The target is an archaeal HMA domain-containing protein.

Target sequence: MEKTIRVSGMHCKSCEILLEDSISEIKGAKVLIADHKSGTIKVELEKESLTTDVKRAVEKEGYKVVN

Starting antibody Fv: VH: EVQLVQSGAEVKKPGESLKISCKGSGYTFIDIPIGWVRQMPGKGLEWMGIIYPISGKIRYSPSFQGQVTISADKSITTAYLQWSSLKASDTAMYYCAREGDSTDPENPILWGQGTLVTVSS VL: DIVMTQTPLSSPVTLGQPASISCRSSQSVLRRNGINFLSWLQQRPGQPPRLLIYEASNRASGVPDRFSGSGAGTDFTLKISRVEAEDVGVYYCMQQNVLPVTFGGGTKVEIK

A model of the two together, with the target as the first chain:
């Protein structure tokens, strides 16, 4: 299933790469696109419960999940 | 105006320590990571690593992991590259570089002026 | 690591003539959003590198339109339509699609 996470604090391409790498460590989660210009990360998840793990990974790297 | 200003040239002997600096100004320092690039005399460019000042996270190139330390001091908007024990093979030009801020078209990718490090016995 | 292979290593050119530089990556530098994270840098003698082209084909601010970039995926080209004296230097391709960031070996453009 696809989920879009809104994220503040991404200003450049390297910020996308850091978050993609961090999220890729979560089994069952895959980044479809991280886009610092729109402030979003689209992920494909094997199950909805992984959404919490993705949000936690984003915040661990110093960025803020916005809803 | 956005600038990256590096510390001056260094002449050192093998075994000495060294810390060189890259001061960023004219932008919000924590928003954009800073990378370090080595250029050995007459050679090409080699990426050494990057620091994300927002969290302090560092990613090293595998070739430089354990060889240098990258750090930053947010309070003075400065990134650092340091060696605990220099080798003659560390003789090179060292650049800091910052990515462009995609929210500001007048804020492109920038390179510092370079710091020449000479290590000779 | 993505290996970036540049050709030629040296490109001596008569003033006013074109130059063409090739960069080939060992893996695609195309991201899923359709953007090739491939840049071209110019390093004039004694100067730091300077961005010429980003995202394969976009000229950076202040770069003359005689510089153009093209290509996708693994094969990229930088062209200088008419080489001028100020274009002397070394040109590098650079990928930022994955870490570590990697550069081509460089192409020296010089006036013959």
């Amino acid at each position: 299933m696809e989920k879009t996470i809104r994220v503040s604090g991404m200003h450049c391409k390297s910020c996308e790469i850091l978050l993609e790498d961090s999220i890729s460590e979560i089994k069952g989660a895959k980044v479809l696109i991280a886009d610092h210009k729109s402030g979003t990360i689209k992920v494909e998840l094997e199950k909805e419960s992984l959404t919490t793990d993705v949000k936690r990974a984003v915040e661990k790297e110093g960025y803020k999940v916005v809803n | 105006e956005v600038q990256l200003v590096q510390s001056g040239a260094e002449v050192k002997k093998p075994g000495e320590s060294l810390k060189i600096s890259c001061k960023g100004s004219g932008y919000t320092f924590i928003d954009i990571p800073i990378g370090w690039v080595r250029q050995m005399p007459g050679k090409g460019l080699e990426w050494m690593g990057i620091i994300y000042p927002i969290s302090g996270k560092i990613r090293y190139s595998p070739s430089f992991q354990g060889q240098v330390t990258i750090s930053a001091d947010k309070s003075i908007t400065t990134a650092y590259l340091q060696w605990s024990s220099l080798k003659a093979s560390d003789t090179a030009m060292y650049y800091c570089a910052r990515e462009g801020d995609s929210t500001d078209p007048e804020n492109p990718i920038l390179w510092g002026q370079g710091t020449l490090v000479t290590v000779s016995s | 690591d993505i290996v970036m292979t540049q050709t030629p290593l040296s490109s001596p050119v008569t003033l006013g003539q074109p130059a063409s530089i090739s960069c080939r990556s060992s893996q695609s530098v195309l991201r899923r959003n359709g953007i090739n994270f491939l840049s071209w840098l110019q390093q004039r003698p004694g100067q730091p590198p300077r961005l010429l082209i980003y995202e394969a084909s976009n000229r950076a601010s202040g770069v003359p339109d005689r510089f153009s970039g093209s290509g996708a995926g693994t094969d990229f080209t930088l062209k200088i339509s008419r080489v001028e004296a100020e274009d002397v230097g070394v040109y590098y391709c650079m990928q930022q699609n994955v870490l570590p960031v990697t550069f081509g070996g460089g192409t020296k453009v010089e006036i013959k």

All structures and binding effects here are model predictions, and experiments might show otherwise.

## Mutant 1: CDRs H3, L1 and L3

The edits are H:E99Y/H:S102Y/L:N33H/L:N97R (H: and L: mark the antibody chains, each numbered sequentially; target residues have no prefix). H:E99 packs against C12 and hydrogen-bonds to S14 and the K13 and S14 backbone. H:S102 contacts H36 and K37, L:N33 meets I33, and L:N97 grazes I17.

Predicted binding is weaker, so the starting design remains the parent sequence. The mutant has no reliable pose, but tyrosine probably cannot reproduce the hydrogen bonds of the glutamate.

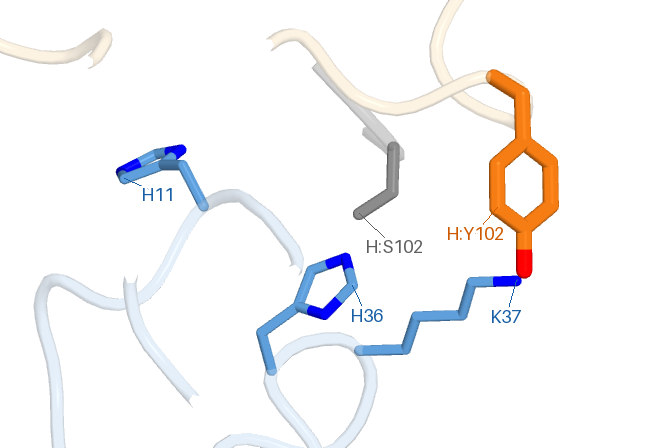
H:S102Y, laid onto the parent pose near H11, H36 and K37, with the old side chain gray, the new one orange and target residues blue. These views use one predicted model apiece and draw its polar contacts as dashes; only those that persist from model to model count as bonds in the text.

## Mutant 2: CDRs H1, H2 and L1

H:D31L/H:P33W/H:Y52M/L:R31K replaces heavy-chain residues resting on H11, on C12, and on S14 and L18, respectively. H:Y52 also hydrogen-bonds to the S14 backbone, while L:R31 pairs with E20 but lies against the positive K13.

The result is far weaker predicted binding. No dependable pose emerges; crowding at C12 and loss of the tyrosine hydroxyl are plausible causes.

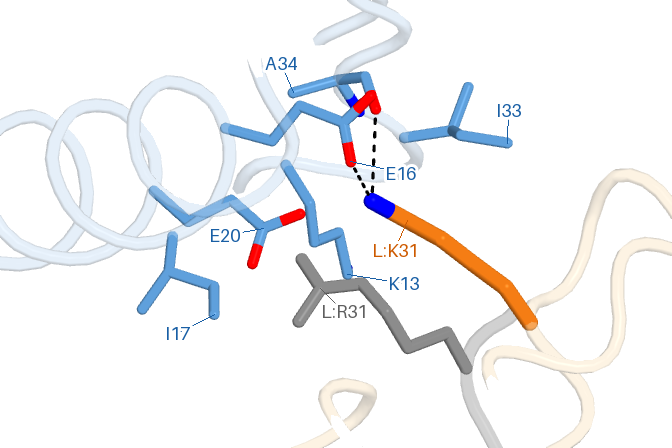
L:R31K beside K13, E16 and E20.

## Mutant 3: CDRs H2 and L1

In H:K57R/L:N33Y, the original lysine lies against L18 and forms a salt bridge with E61, and the asparagine touches I33.

Predicted binding is about the same, and the parent sequence stays. H:R57 keeps both contacts, suggesting that either long cation serves. L:Y33 adds hydrogen bonds to E16 and the A34 backbone without evident benefit.

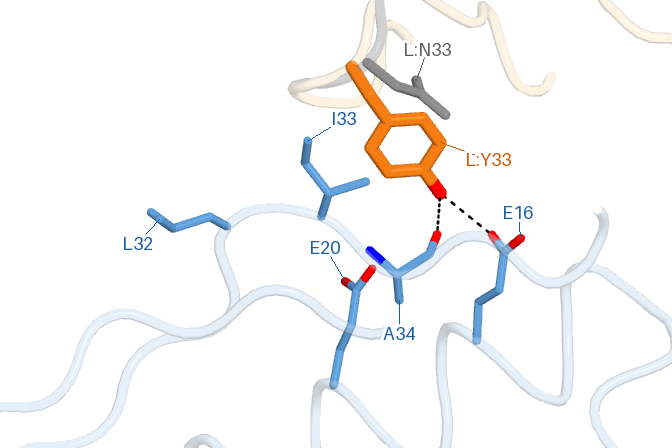
L:N33Y with E16, I33 and A34.

## Mutant 4: CDRs H1 and H3

H:I32S/H:S102L alters an isoleucine that brushes H11 and a serine that hydrogen-bonds to H36 and touches K37.

This leaves predicted binding essentially unchanged, and neither edit is kept. H:S32 has no lasting contact, H:L102 rests on H36 without the hydrogen bond, and H:T103 picks up K37. The serine hydroxyl appears dispensable.

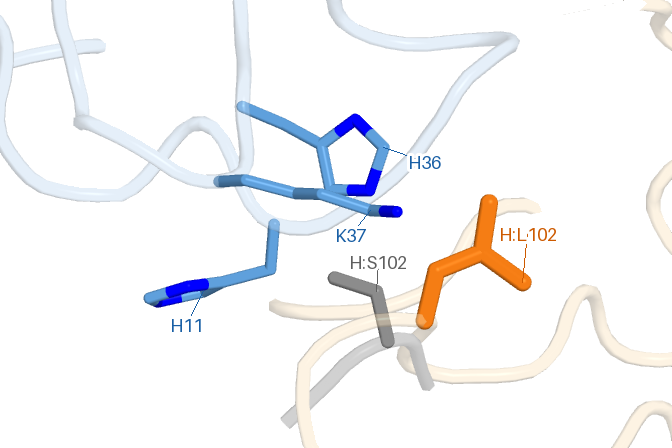
H:S102L near H11, H36 and K37.

## Mutant 5: CDRs H2 and L3

Next is H:S55H/L:L99M. H:S55 only just reaches E61, and L:L99 sits against the helix residue I17.

The mutant is predicted to bind more weakly and is dropped. Its placement is uncertain, so contacts cannot explain the loss, though histidine may be too large for the space beside E61.

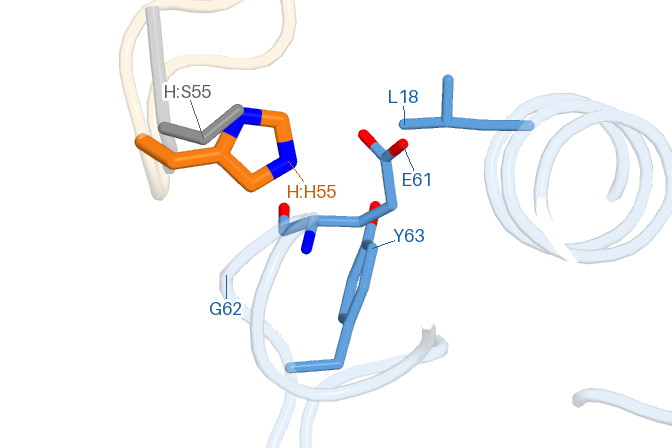
H:S55H near E61, G62 and Y63.

## Mutant 6: CDRs H1 and L3

H:I32L/L:L99W changes the isoleucine grazing H11 and the leucine on I17.

Predicted binding is stronger, and this becomes the parent sequence. H:L32 settles against H11, and L:W99 spans I17 and L18, although H:E99 loses its hydrogen bonds to the target backbone. Broader packing may account for the gain, but neither edit can be credited alone.

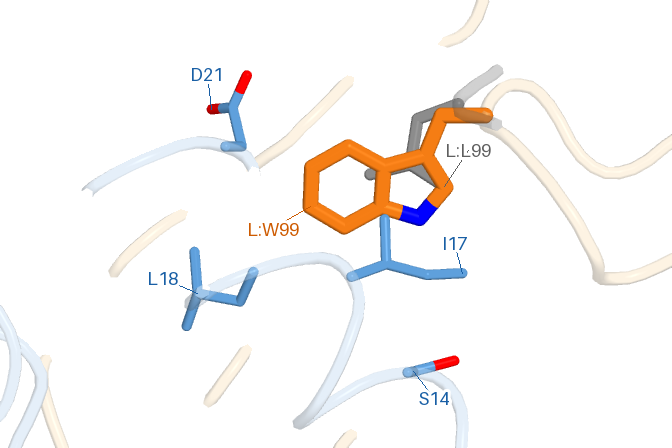
L:L99W with S14, I17, L18 and D21.

## Mutant 7: CDRs H3 and L1

The edits are H:E99Y/L:R31M/L:F37Y. In the parent sequence, H:E99 touches C12 and hydrogen-bonds to S14, L:R31 forms salt bridges with E16 and E20, and L:F37 lies along K13.

Weaker predicted binding rules the set out. There is no trustworthy pose, but H:E99Y is shared with mutant 1, which casts suspicion on losing the glutamate.

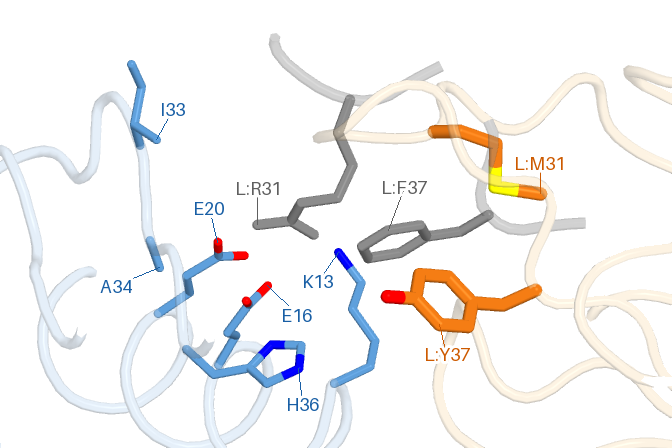
L:R31M/L:F37Y around K13, E16 and E20.

## Mutant 8: CDRs H2 and H3

H:S55Y/H:E99I replaces the serine now resting on E61 and the glutamate at C12 and S14.

Binding is predicted to be weaker, so the parent sequence holds. The antibody adopts a different pose, with H:Y55 against Y63 and hydrogen-bonded to the G9 backbone, while H:I99 merely skims I17. Losing the polar anchor at S14, adding bulk beside E61, or both could drive the shift.

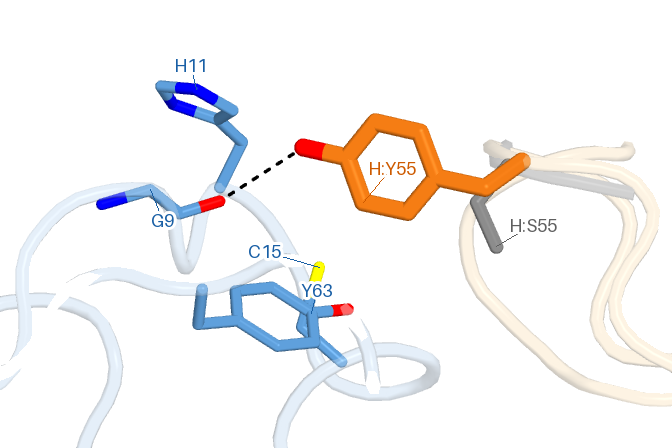
H:S55Y near G9 and Y63, with the parent antibody laid onto the new pose.

## Mutant 9: CDRs H2, H3 and L3

This mutant carries H:Y52I/H:S55Y/H:S102D/L:W99I. Beforehand, H:Y52 engages S14 and L18, H:S55 meets E61, H:S102 has no stable partner, and L:W99 covers I17 and L18.

Predicted binding weakens, and the edits are discarded. H:I52 retains L18 but loses S14, including the backbone hydrogen bond, and the salt bridge from L:E55 to K37 disappears. These losses may outweigh new hydrogen bonds from H:Y55 to the G62 backbone and from H:D102 to H36. L:I99 still reaches I17 and L18.

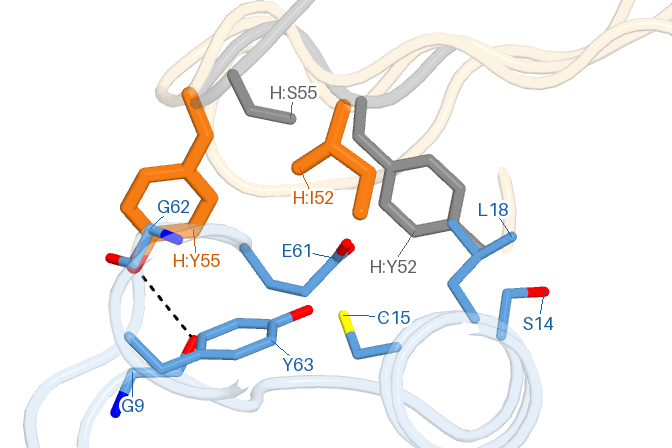
H:Y52I/H:S55Y with S14, L18, E61 and G62.

## Mutant 10: CDR H2

H:I54T/H:K57M changes the isoleucine on G62 and the lysine that touches L18 and pairs with E61.

The pair gives weaker predicted binding and is not retained. H:T54 hardly reaches G62, and H:M57 keeps L18 but cannot form the salt bridge. Together with the tolerance of arginine in mutant 3, this suggests that the charge matters, though reduced packing at G62 may contribute.

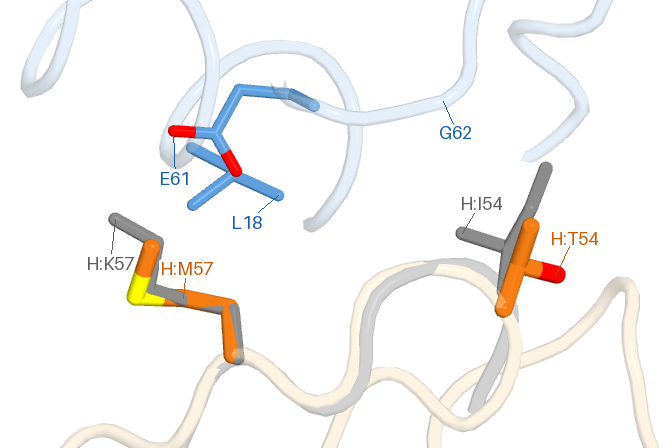
H:I54T/H:K57M beside L18, E61 and G62.

## Mutant 11: CDRs L1 and L3

L:R32S/L:W99L removes an arginine in glancing contact with target L32 and I33, and the tryptophan over I17 and L18.

Little changes in predicted binding, and the parent sequence stands. L:S32 hydrogen-bonds to the backbone of target L32, while L:L99 touches only I17. Either the effects offset each other or the tryptophan's extra reach is worth little.

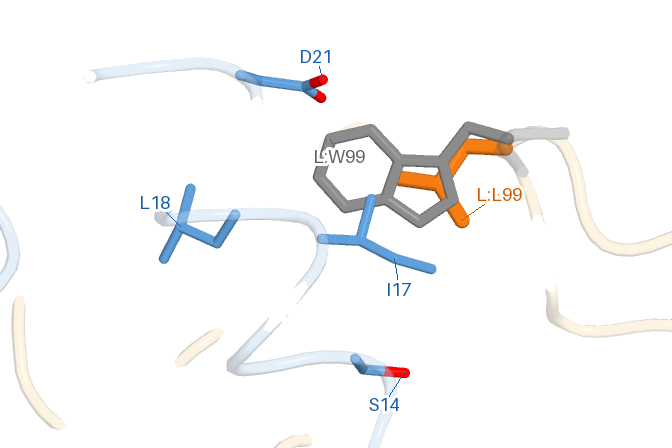
L:W99L near I17, L18 and D21.

## Mutant 12: CDRs H1, H2, L1 and L3

H:P33A/H:K57Y/L:R31W/L:W99Y replaces the proline on C12, the lysine paired with E61, the arginine paired with E16 and E20, and the tryptophan on I17 and L18.

Predicted binding is much weaker, and nothing carries forward. The antibody cannot be placed with confidence. Exchanging two salt-bridging residues for bulky aromatics is a possible cause, as is losing H:P33, which mutant 2 also replaces.

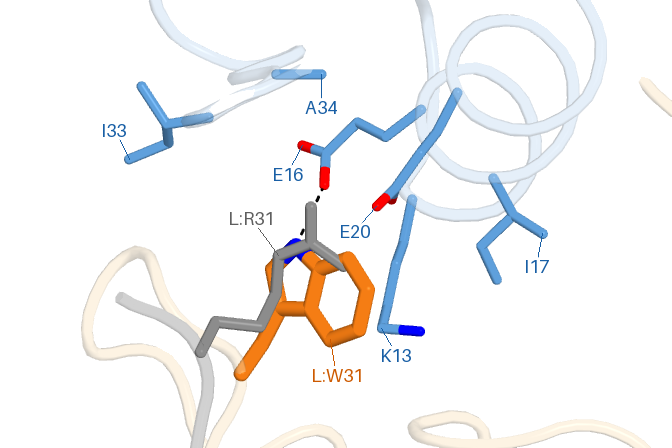
L:R31W among K13, E16 and E20.

## Mutant 13: CDRs L1 and L3

The edits are L:R31D/L:F37Y/L:V98R. L:R31 bridges to E16 and E20, L:F37 rests on K13, and L:V98 makes no consistent contact.

Predicted binding is far stronger, making this the parent sequence. L:D31 forms a salt bridge with K13 despite the nearby negative E16, L:Y37 stays on K13, and L:R98 brushes I17. L:N33 and H:S102 gain hydrogen bonds to the backbone of A34 and H11, respectively.

Pairing with K13 is the likeliest explanation, consistent with the poorer mutants carrying lysine, methionine or tryptophan at L:31. The other two edits may still contribute.

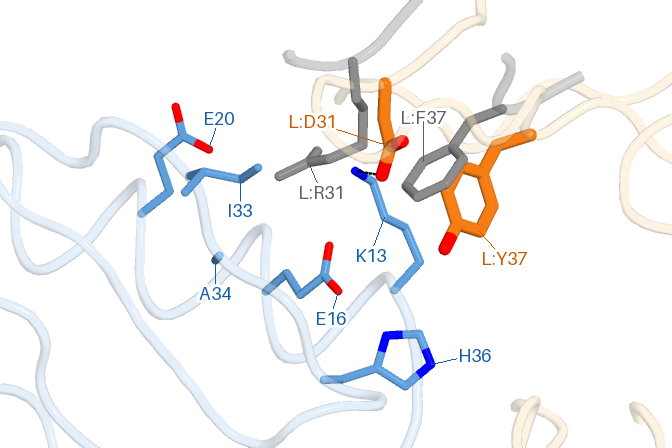
L:R31D/L:F37Y around K13, E16 and E20.

## Mutant 14: CDRs H3 and L3

In H:D101H/H:T103H/L:Q96H, the original aspartate hydrogen-bonds to H11. The threonine lightly touches H11, H36 and K37, and the glutamine skims K13, S14 and I17.

Predicted binding holds level, so the edits are left behind. The histidines pack against H11, K37 and K13, respectively. The hydrogen bond to H11 is lost, while H:H103 gains one to the K37 backbone and L:N97 one to K13, apparently an even trade.

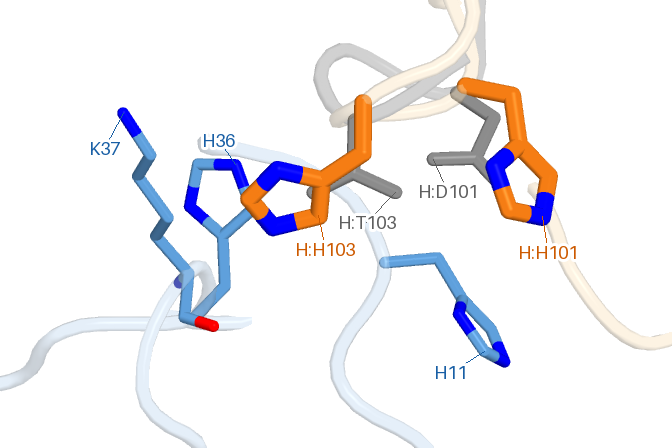
H:D101H/H:T103H with H11, H36 and K37.

## Mutant 15: CDRs H2, H3 and L1

H:S55T/H:E99D/L:R32S changes the serine on E61, the glutamate at C12 and S14, and an arginine now hydrogen-bonded to the backbone of target V31 and L32.

Much weaker binding is predicted, and the mutant is set aside. H:T55 still meets E61 and H:D99 still bonds to S14, but H:Y52 loses S14, and L:S32 lacks the arginine's backbone bonds. The shorter acid may disturb the fit around S14, and L:R32 may matter more than in mutant 11, where it was only loosely engaged.

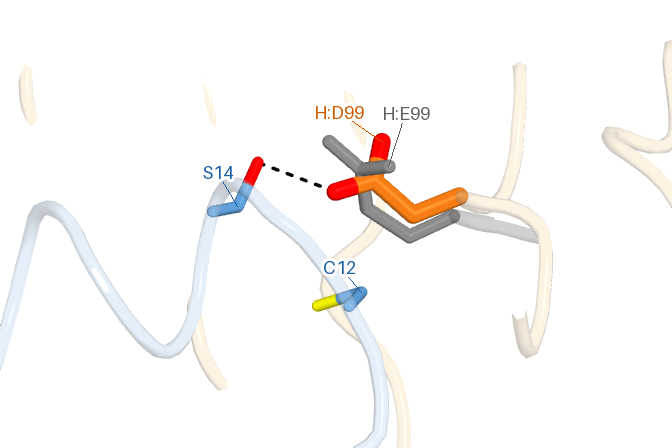
H:E99D beside C12 and S14.

## Mutant 16: CDRs H1 and L3

H:L32I/L:W99L reverses the edits of mutant 6. H:L32 lies against H11, and L:W99 now covers I17, L18 and D21.

No clear change in predicted binding follows, and the parent sequence is kept. H:I32 loses steady contact and L:L99 meets only I17, while H:P33 gains C15. The extra packing seems unnecessary in this background.

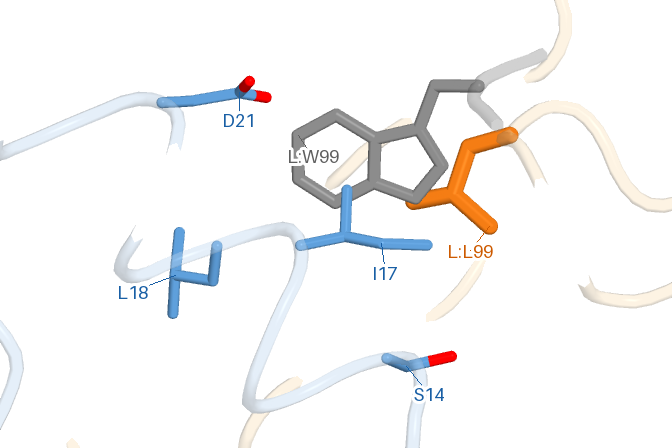
L:W99L with I17, L18 and D21.

## Mutant 17: CDRs H2 and L1

H:S55D/L:D31N alters the serine against E61 and the aspartate paired with K13.

The mutant is dropped, with far weaker predicted binding. Although no reliable pose is available, electrostatics offers two explanations: H:D55 would put an acid beside E61, and L:N31 cannot form the salt bridge to K13. Their shares cannot be separated.

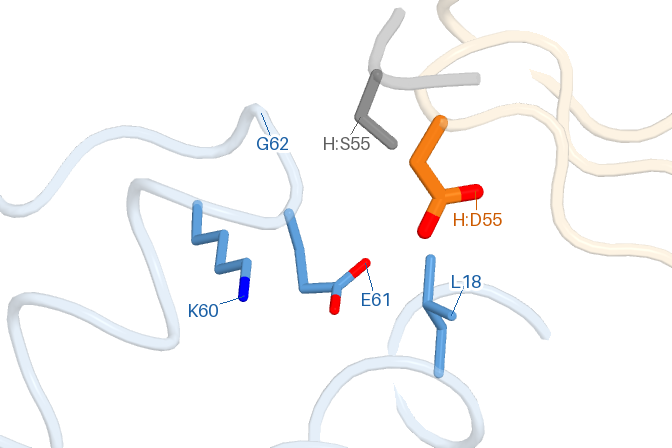
H:S55D near K60, E61 and G62.

## Mutant 18: CDRs H1, H2, H3 and L3

H:L32I/H:R59K/H:I109A/L:W99L repeats mutant 16's edits at H11 and the I17 helix. It also replaces H:R59, which pairs with D21, and H:I109, which has no persistent target contact.

Predicted binding is stronger, and all four edits are kept. H:K59 preserves the salt bridge and adds packing on L18, H:I32 meets H11, and L:L99 meets I17. H:I54 regains Y63, and H:E99 its bond to the K13 backbone.

Comparison with mutant 16 points to H:R59K, H:I109A or both. Lysine may fit better beside L18, while alanine could act indirectly through the shape of CDR H3.

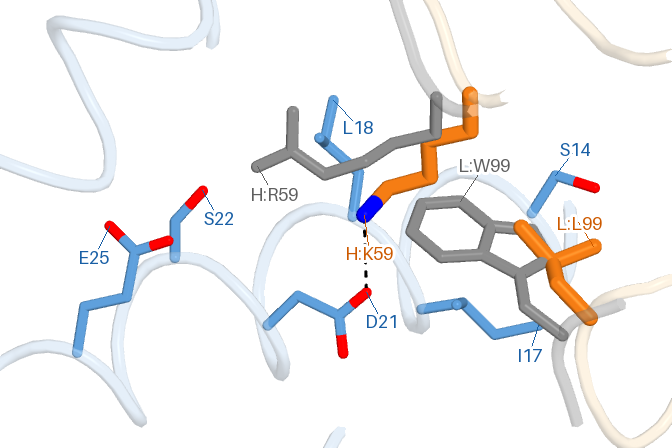
H:R59K/L:W99L with I17, L18 and D21.

## The resulting design

Mutant 18 is the best overall, with far stronger predicted binding than the start and a confidently modelled interface. Its net edits are H:R59K/H:I109A/L:R31D/L:F37Y/L:V98R.

Final sequence: VH: EVQLVQSGAEVKKPGESLKISCKGSGYTFIDIPIGWVRQMPGKGLEWMGIIYPISGKIKYSPSFQGQVTISADKSITTAYLQWSSLKASDTAMYYCAREGDSTDPENPALWGQGTLVTVSS VL: DIVMTQTPLSSPVTLGQPASISCRSSQSVLDRNGINYLSWLQQRPGQPPRLLIYEASNRASGVPDRFSGSGAGTDFTLKISRVEAEDVGVYYCMQQNRLPVTFGGGTKVEIK

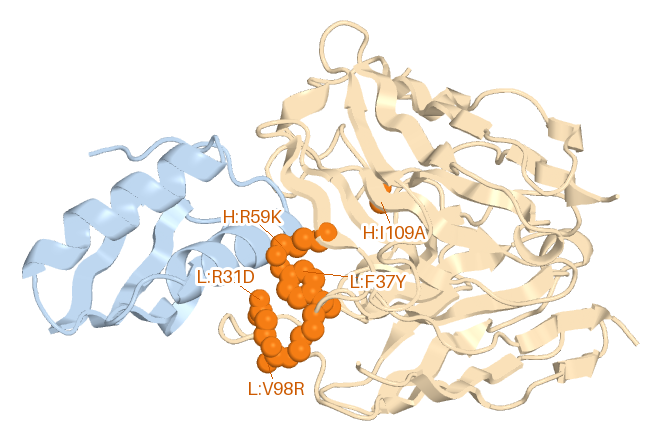
The final complex, with the target pale blue, the antibody pale orange and side chains that differ from the start as orange spheres.

## What this target wants

Because every mutant combines edits, preferences at single positions are inferences. Around H11 to S14, the predictions favor proline at H:33 against C12, with tyrosine at H:52 and glutamate at H:99 hydrogen-bonding to S14.

They also favor matched charges around that core: aspartate at L:31 for K13, an aromatic at L:37 alongside it, lysine or arginine at H:57 for E61, and lysine at H:59 for D21. Isoleucine at H:54 covers G62 and Y63, leucine at L:99 suffices for I17, and arginine at L:32 reaches the backbone of the target strand. H:32 and H:101 to H:103 appear more tolerant.

The predictions argue against shortening or replacing H:E99, losing H:P33 or H:Y52, and removing the charge at L:31 or H:57. They favor keeping H:55 a small, neutral serine beside E61, since every mutant with a larger or acidic residue there has weaker predicted binding.